# Designing an antibody Fv against a YopX domain protein

The target is a YopX protein domain-containing protein from Flavobacteriales.

Target sequence: MTAQIGEILLIDHQQYIIAEQPLHNYFKKLDHPPYFTPPSPTCWRGYYGKWELRDDELFLINFKGYLDDLNEVDLAYLFPGQEDVFAKWYSGIVKIPQGKLINFNQLTHTSIYEEDLMLCFENGKLIDYIVHSNCTNSEREVEI

Starting heavy and light chains, each numbered sequentially: VH: QITLKESGPTLVKPTQTLTLTCTFSGFLLQLKGSADSWIRQPPGKALEWLASINRNDEKYYNPSLKSRLTVTKDTSKNQVVLTMTNMDPVDTATYYCARSNNNIFSYWGQGTLVTVSS VL: DIQMTQSPSSLSTSVGDRVTITCRASQDISNNLAWYQQKPGKAPKLLIYDATSRASGVASRFSGSGSGTDFTFTISSLQPEDVATYFCQQYDSLPLTFGQGTKLEIK

The predicted pose of the binder on its target:
């Protein structure tokens, strides 16, 4: 099973890699969602999104998708006439791992960082956030 | 939207201690690289970084002024406080609070002019 | 301390002209360089970070280049609203230090 490339979320001029796919929620609401062809084994969804948190609002600021003949399409393919798109369809949690790497689970290939910043969205708006510490009073180890 | 507002005296006498408060409002994301800073600008001169305090309450001071500066944070009030002792007329400047991620300052208060004069 | 030296100290030019401002660090700072715009009586506004990256909402006529010790800020076509003082900031090491600024005016 090939690891999937995450999408980019910009916060305060820093890039963060996210595992969530906010466009998936958009496509699920369409009667005829677009079909994208995987350009490689690391991108099975067939597209890449780039996002930005502007104050409390989540925006899609860039998009690249691959059609059946591997022709590339951009943001205008999904949202004609719009430049940056407010993600009003998205409700969910986006996790931002941050801090130093404290553990790695070799069985699941999962990295554990000092903290997870959990961003809670409702209809594209940030309504809450939680900093979850993975460092209590003891060292955490990767489970084997 | 994040906003920052400086408050405190605008006139102090030489040798007095200056205390300035920065009050933050809006969503203050606790990014690992987040820090709150005090930066001053004498009239017509370059900006000078004074002090920073990060989310872990670690404090950093400009070495040229370190003996005179104290920065503290009250997270319950979303406030950061600068204390600067032994004020002198050369310390006359506009004092800004600012919020950074990895030392890049995207959010600034309006600034407050502090005049040091007898 | 890392000294940041800007050139020129002031510049007067015409609307539509290309503007170039330079910043030199006293030691290698990699790409740890930001550019700010400051209008009279106002707080600075971030324009460029990491030497070349435009901040959100900043017009495409503003750009930055360079690495190491020599950095350049460019306005491709000067607009009337660009009258301001521009300065660089290094964040490679503490203390954080700023250039003395370049005052830009319209002829």
């Amino acid at each position: 099973m090939t690891a999937q490339i995450g999408e980019i979320l910009l916060i305060d001029h820093q890039q963060y890699i996210i595992a969530e796919q906010p466009l998936h929620n958009y496509f699920k609401k369409l009667d005829h969602p677009p079909y994208f062809t995987p350009p490689s084994p690391t991108c099975w969804r067939g597209y890449y999104g780039k996002w930005e948190l502007r104050d409390d609002e989540l925006f899609l600021i860039n998009f690249k998708g691959y059609l059946d003949d591997l022709n590339e399409v951009d943001l205008a393919y999904l949202f004609p006439g719009q430049e940056d798109v407010f993600a009003k369809w998205y409700s969910g949690i986006v996790k931002i791992p941050q801090g130093k790497l404290i553990n790695f689970n070799q069985l699941t290939h999962t990295s554990i960082y000092e903290e997870d910043l959990m961003l809670c969205f409702e209809n594209g708006k940030l309504i809450d956030y939680i900093v979850h510490s993975n460092c209590t009073n003891s060292e955490r180890e990767v489970e084997i | 939207q994040i906003t920052l507002k400086e408050s405190g005296p605008t006139l102090v006498k030489p040798t007095q201690t200056l205390t300035l408060t920065c009050t933050f409002s809006g969503f203050l994301l606790q990014l690992k690289g987040s820090a709150d800073s005090w930066i001053r600008q004498p009239p017509g001169k370059a900006l000078e970084w004074l002090a920073s305090i990060n989310r872990n309450d670690e404090k950093y001071y400009n070495p040229s002024l370190k003996s005179r500066l104290t920065v503290t944070k009250d997270t319950s009030k979303n406030q950061v406080v600068l204390t600067m002792t032994n004020m002198d007329p050369v310390d006359t400047a506009t004092y800004y609070c600012a919020r950074s991620n990895n030392n890049i300052f995207s959010y600034w208060g309006q600034g407050t002019l502090v005049t040091v004069s007898s | 301390d890392i000294q940041m030296t800007q050139s020129p100290s002031s510049l007067s030019t015409s609307v539509g002209d290309r503007v170039t401002i330079t910043c030199r660090a006293s030691q290698d700072i990699s790409n740890n360089l930001a550019w700010y715009q400051q209008k009279p009586g106002k707080a600075p506004k971030l324009l460029i970070y990491d030497a070349t990256s435009r901040a959100s909402g900043v017009a495409s006529r503003f750009s930055g280049s360079g690495s190491g010790t020599d950095f350049t800020f460019t306005i491709s076509s000067l607009q009337p609203e660009d009258v301001a003082t521009y300065f660089c900031q290094q964040y490679d090491s503490l203390p954080l230090t700023f250039g003395q600024g370049t005052k830009l005016e319209i002829k």

All structures and binding outcomes here are computed predictions, not measurements.

## Mutant 1

Q: In the starting design, our reference, light S56 hydrogen-bonds to target E52. Should light S56Q be avoided?

A: Yes, predicted binding drops. No reliable pose emerges, but glutamine may be too long to keep serine's bond.

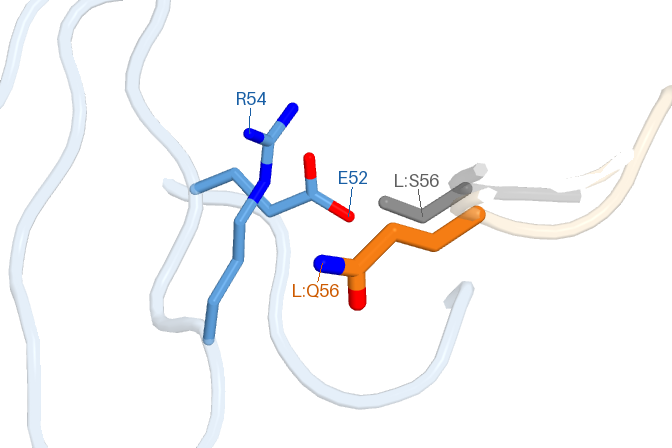
Light S56Q beside target E52 and R54, with the old side chain gray, the new one orange and target residues blue. Throughout, dashed lines are the polar contacts of just the one model drawn; some don't hold up in repeat predictions, and the text doesn't count them.

## Mutant 2

Q: Heavy L31, in CDR-H1, rests against target I11, D12 and Y16. Does heavy L31D gain affinity?

A: No, predicted affinity falls sharply. The placement is uncertain; a carboxylate probably suits neither this partly hydrophobic patch nor the acidic target D12.

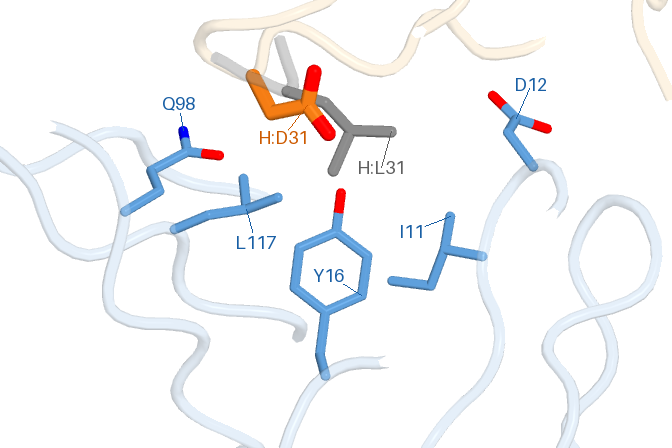
Heavy L31D overlaid on the reference pose, near target I11, D12 and Y16.

## Mutant 3

Q: Heavy R55 forms a salt bridge with target E115, heavy N101 touches target D12, and light S56 bonds to target E52. True or false: heavy R55N + heavy N101K + light S56N binds about as well as the reference?

A: False; it is predicted to bind far worse, with no dependable pose. Removing the salt bridge may contribute, but the changes cannot be separated.

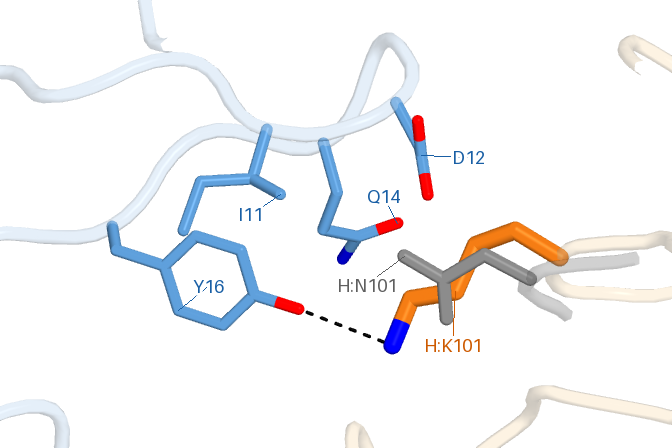
Heavy N101K near target D12, Q14 and Y16.

## Mutant 4

Q: Heavy Q30 and K32 make backbone hydrogen bonds to target Q98 and touch target V131 and G99, respectively; heavy G33 has no lasting contact. Is heavy Q30E + K32E + G33D better, worse or equivalent?

A: Much worse, by prediction. The complex is unresolved, though the added acids plausibly repel an already acidic surface.

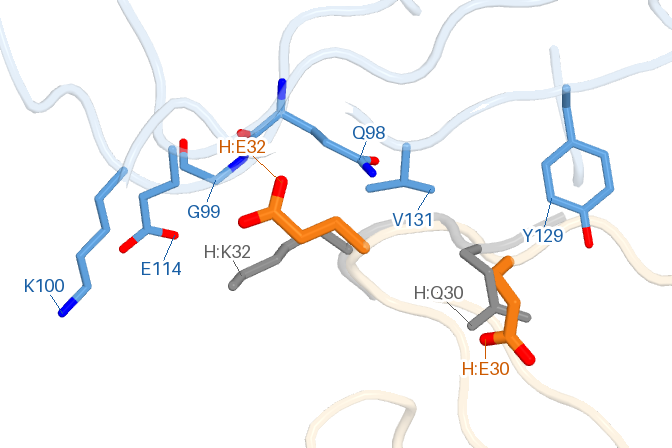
Heavy Q30E + K32E overlaid on the reference pose, near target Q98, G99 and V131.

## Mutant 5

Q: Heavy L28 and Q30 make backbone bonds to target Y129 and Q98, respectively, while light S56 bonds to target E52. Should heavy L28I + heavy Q30M + light S56K be avoided?

A: Yes, modelled binding weakens, and no trustworthy pose shows why. As in mutant 1, lengthening light S56 may cost its bond.

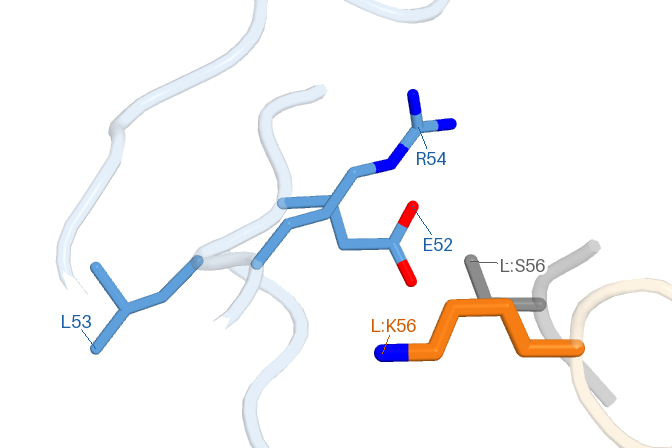
Light S56K beside target E52, L53 and R54.

## Mutant 6

Q: Heavy F27 lies against target L126, I127 and Y129, heavy L28 bonds to target Y129, and heavy L31 meets target I11, D12 and Y16. Does heavy F27Y + L28Y + L31K raise affinity?

A: No, computed affinity is greatly reduced, and the binding mode is unclear. Mutant 2 makes the loss of heavy L31 a suspect.

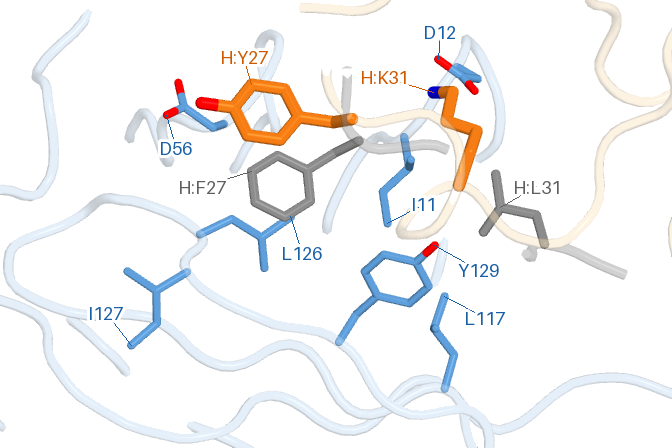
Heavy F27Y + L31K overlaid on the reference pose, near target I11, D12, L126 and Y129.

## Mutant 7

Q: Light Y49, in the framework, leans on target H13. True or false: light Y49N and the reference bind about equally?

A: False; the mutant is expected to bind far worse. It cannot be placed reliably, but asparagine probably fails to replace the broad ring surface against histidine.

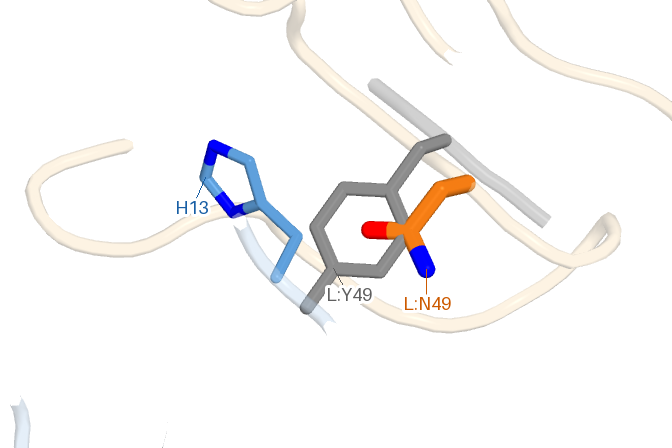
Light Y49N beside target H13.

## Mutant 8

Q: Heavy R55, in CDR-H2, pairs with target E115. Does heavy R55F make a better, worse or equivalent binder?

A: A worse one, as modelled. Phenylalanine finds no steady partner and the pose shifts: heavy F27 moves onto target I11 and L53, and heavy G26 replaces heavy L28 in bonding to target Y129. The salt bridge may help hold the Fv in register.

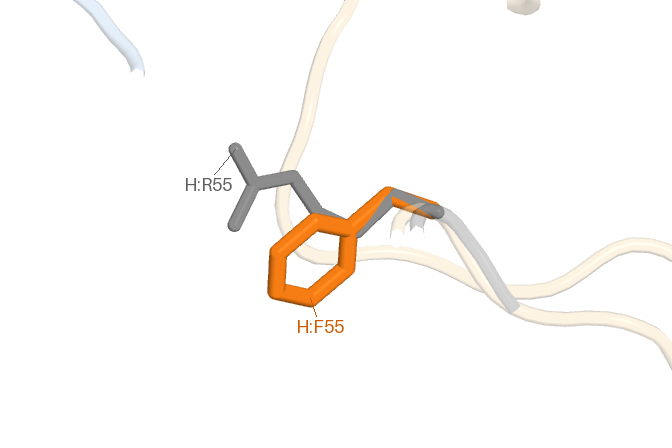
Heavy R55F with the reference overlaid on the new pose, and no target residue near enough to draw.

## Mutant 9

Q: Heavy N101, in CDR-H3, sits against target D12. Should heavy N101G be avoided?

A: Yes, predicted binding declines. No clear pose results; glycine removes the contacting side chain and may loosen the loop.

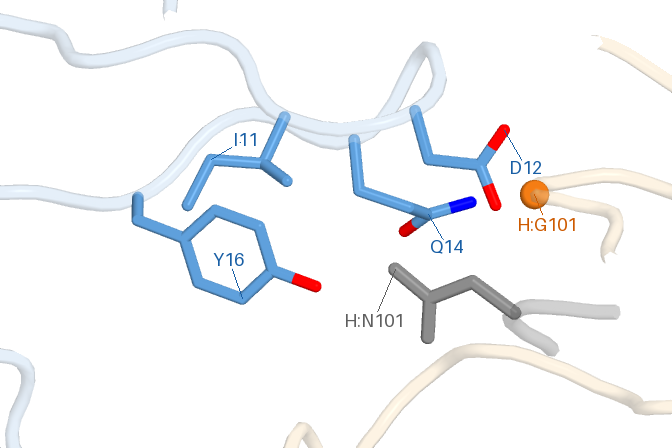
Heavy N101G near target D12, Q14 and Y16.

## Mutant 10

Q: Heavy Q30 makes a backbone bond to target Q98 and touches target V131. Is heavy Q30P a gain-of-affinity change?

A: Yes, predicted affinity improves, and this becomes the reference. Proline keeps those contacts and adds target L117 and Y129, while heavy L29 reaches target L126 and heavy K32 meets target E115. Its nonpolar ring probably suits these strands and steadies the loop.

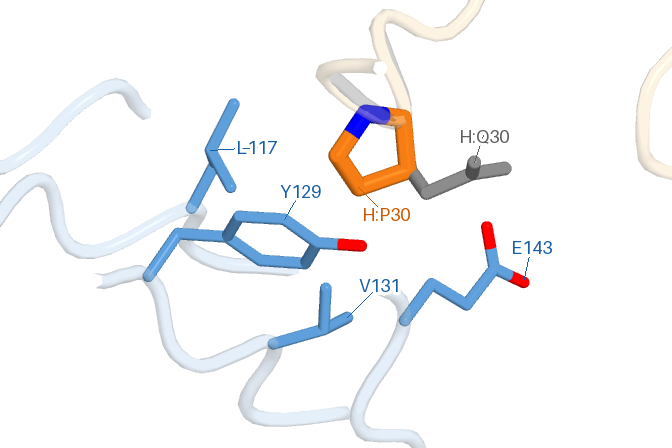
Heavy Q30P near target L117, Y129 and V131.

## Mutant 11

Q: Heavy L29 nestles among target L119, L126 and Y129. True or false: heavy L29Y binds about as well as the new reference?

A: False; modelled binding is worse. Tyrosine additionally reaches target I11, L53 and L117, but heavy K32 loses its packing against target E115. The larger ring may strain the rest of this loop.

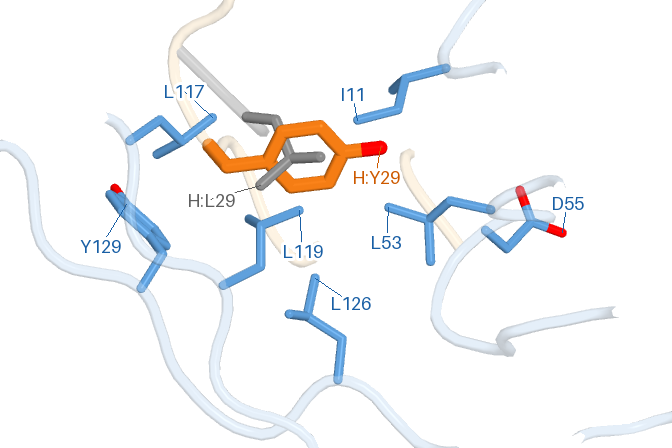
Heavy L29Y among target I11, L53, L119 and Y129.

## Mutant 12

Q: Heavy L29 and P30 cover the hydrophobic strands around target Y129, and heavy R55 pairs with target E115. Is heavy L29V + P30I + R55I better, worse or equivalent?

A: Worse, by prediction. Heavy V29 and I30 only graze the target, heavy I55 has no stable contact, and heavy K32 loses bonds to target Q98 and E114. New hydrogen bonds from heavy S106 and Y107 apparently cannot compensate.

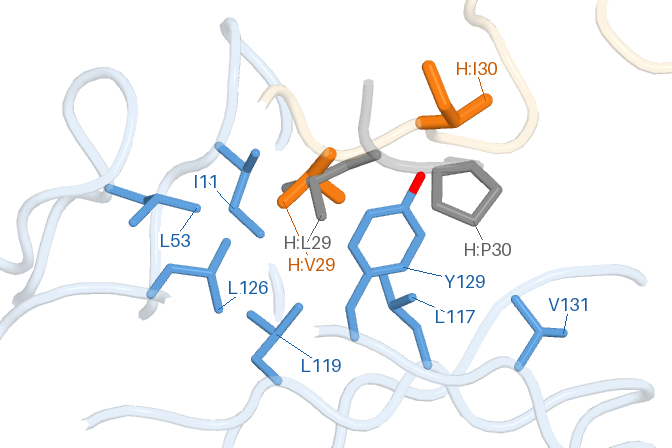
Heavy L29V + P30I near target L117, L119 and Y129.

## Mutant 13

Q: Heavy F27 lies along target L126 to Y129, heavy L31 touches target I11, D12 and Y16, and light A55 brushes target H13. Should heavy F27K + heavy L31Y + light A55N be avoided?

A: Yes, computed binding drops. Heavy K27 gains a salt bridge with target D56 but leaves D128 and Y129, heavy Y31 misses target Y16, and heavy Y107 loses its bond to target D12. Light N55 stays marginal. These losses seem to outweigh the new charge pair.

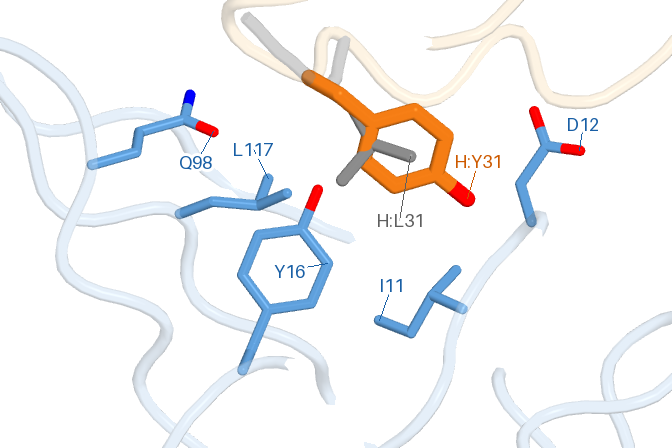
Heavy L31Y near target I11, D12 and Y16.

## Mutant 14

Q: Heavy F27 and L29 both contact target L126 and Y129, while heavy K32 engages target Q98, G99, E114 and E115. Does heavy F27I + L29Y + K32P gain affinity?

A: Yes, predicted affinity rises, making this the reference. Heavy I27 keeps the strand contacts, heavy Y29 spreads to target I11, L53 and L117, and heavy P32 rests on target Q98 without lysine's salt bridges. Heavy N101 gains a hydrogen bond to target Y16.

Heavy L29Y was unfavorable alone, so its companions may accommodate the ring or simply outweigh its cost.

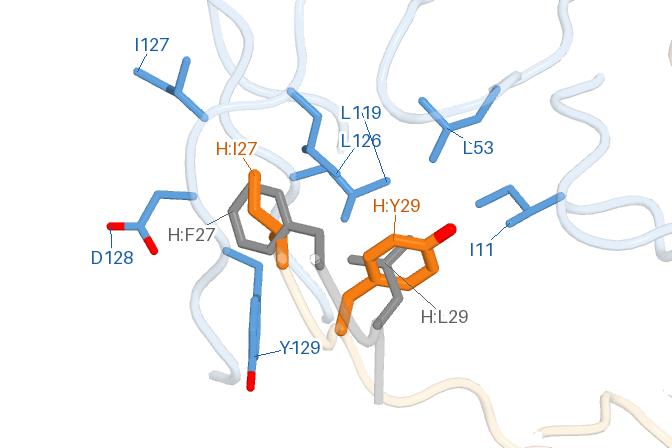
Heavy F27I + L29Y near target I11, L53, L126 and Y129.

## Mutant 15

Q: Heavy L28 bonds to target Y129, heavy Y29 fills the adjacent hydrophobic patch, and heavy P30 touches target Y129 and V131. True or false: heavy L28G + Y29L + P30R roughly matches the reference?

A: False; predicted binding is far worse, with no convincing pose. Adding glycine while removing proline may leave CDR-H1 too flexible.

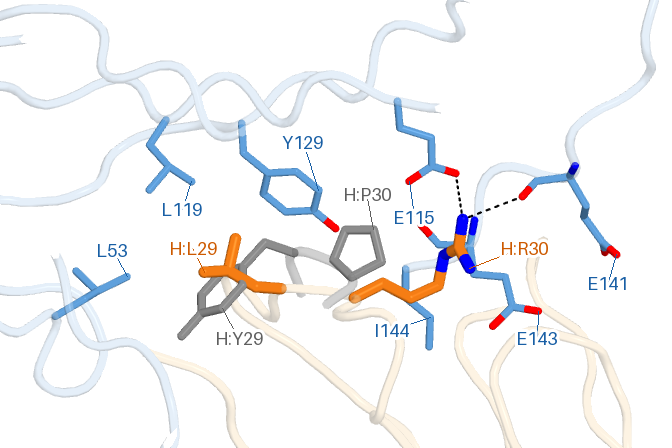
Heavy Y29L + P30R near target L53, E115, L119 and Y129.

## Mutant 16

Q: Heavy S34 and A35 lack steady target contacts, while heavy Y107, in CDR-H3, hydrogen-bonds to target D12. Is heavy S34I + A35S + Y107R better, worse or equivalent?

A: Better, as modelled, and the changes are kept. Heavy R107 forms a salt bridge with target D12, although heavy N101 and S106 lose contacts with target D12 and H13, respectively. The charge pair is a plausible cause, but heavy I34 and S35, still without steady contacts, could act indirectly.

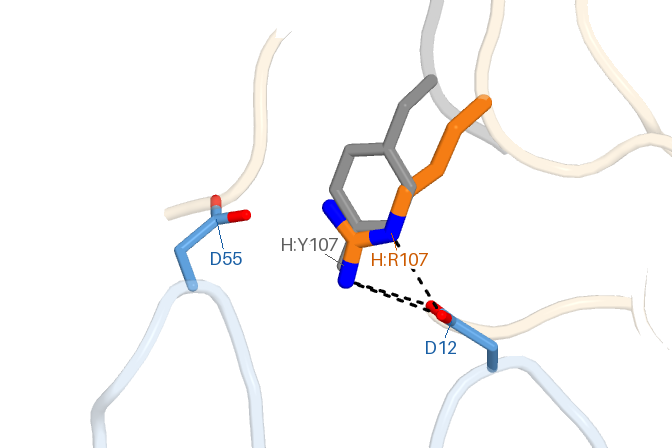
Heavy Y107R near target D12 and D55.

## What the predictions favor

The best design carries heavy F27I + L29Y + Q30P + K32P + S34I + A35S + Y107R and is predicted to bind far better than the start.

Final sequences: VH: QITLKESGPTLVKPTQTLTLTCTFSGILYPLPGISDSWIRQPPGKALEWLASINRNDEKYYNPSLKSRLTVTKDTSKNQVVLTMTNMDPVDTATYYCARSNNNIFSRWGQGTLVTVSS VL: DIQMTQSPSSLSTSVGDRVTITCRASQDISNNLAWYQQKPGKAPKLLIYDATSRASGVASRFSGSGSGTDFTFTISSLQPEDVATYFCQQYDSLPLTFGQGTKLEIK

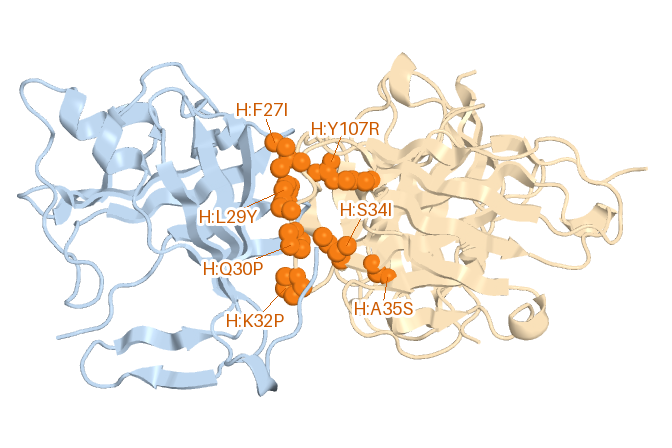
The final complex, with the target pale blue, the binder pale orange and side chains that differ from the start as orange spheres.

The predictions favor a hydrophobic, probably rigid CDR-H1 against the strands around target Y129, with backbone bonds from heavy L28 and P30. Proline at heavy 30 is the only change shown to help alone; heavy I27, Y29 and P32 are supported as a set. Leucine suits heavy 31, beside target I11 and Y16.

Around this core, they favor arginines at heavy 55 and 107, facing target E115, E143 and D12. Heavy N101 and N102 supply amide hydrogen bonds to target Y16 and Q14, light Y49 an aromatic ring against target H13, and light S56 a short polar side chain for target E52.

They disfavor acids in CDR-H1, glycine at heavy 101, longer side chains at light 56, and giving up heavy P30, L31 or R55 or light Y49, though some of this evidence comes only from combined changes.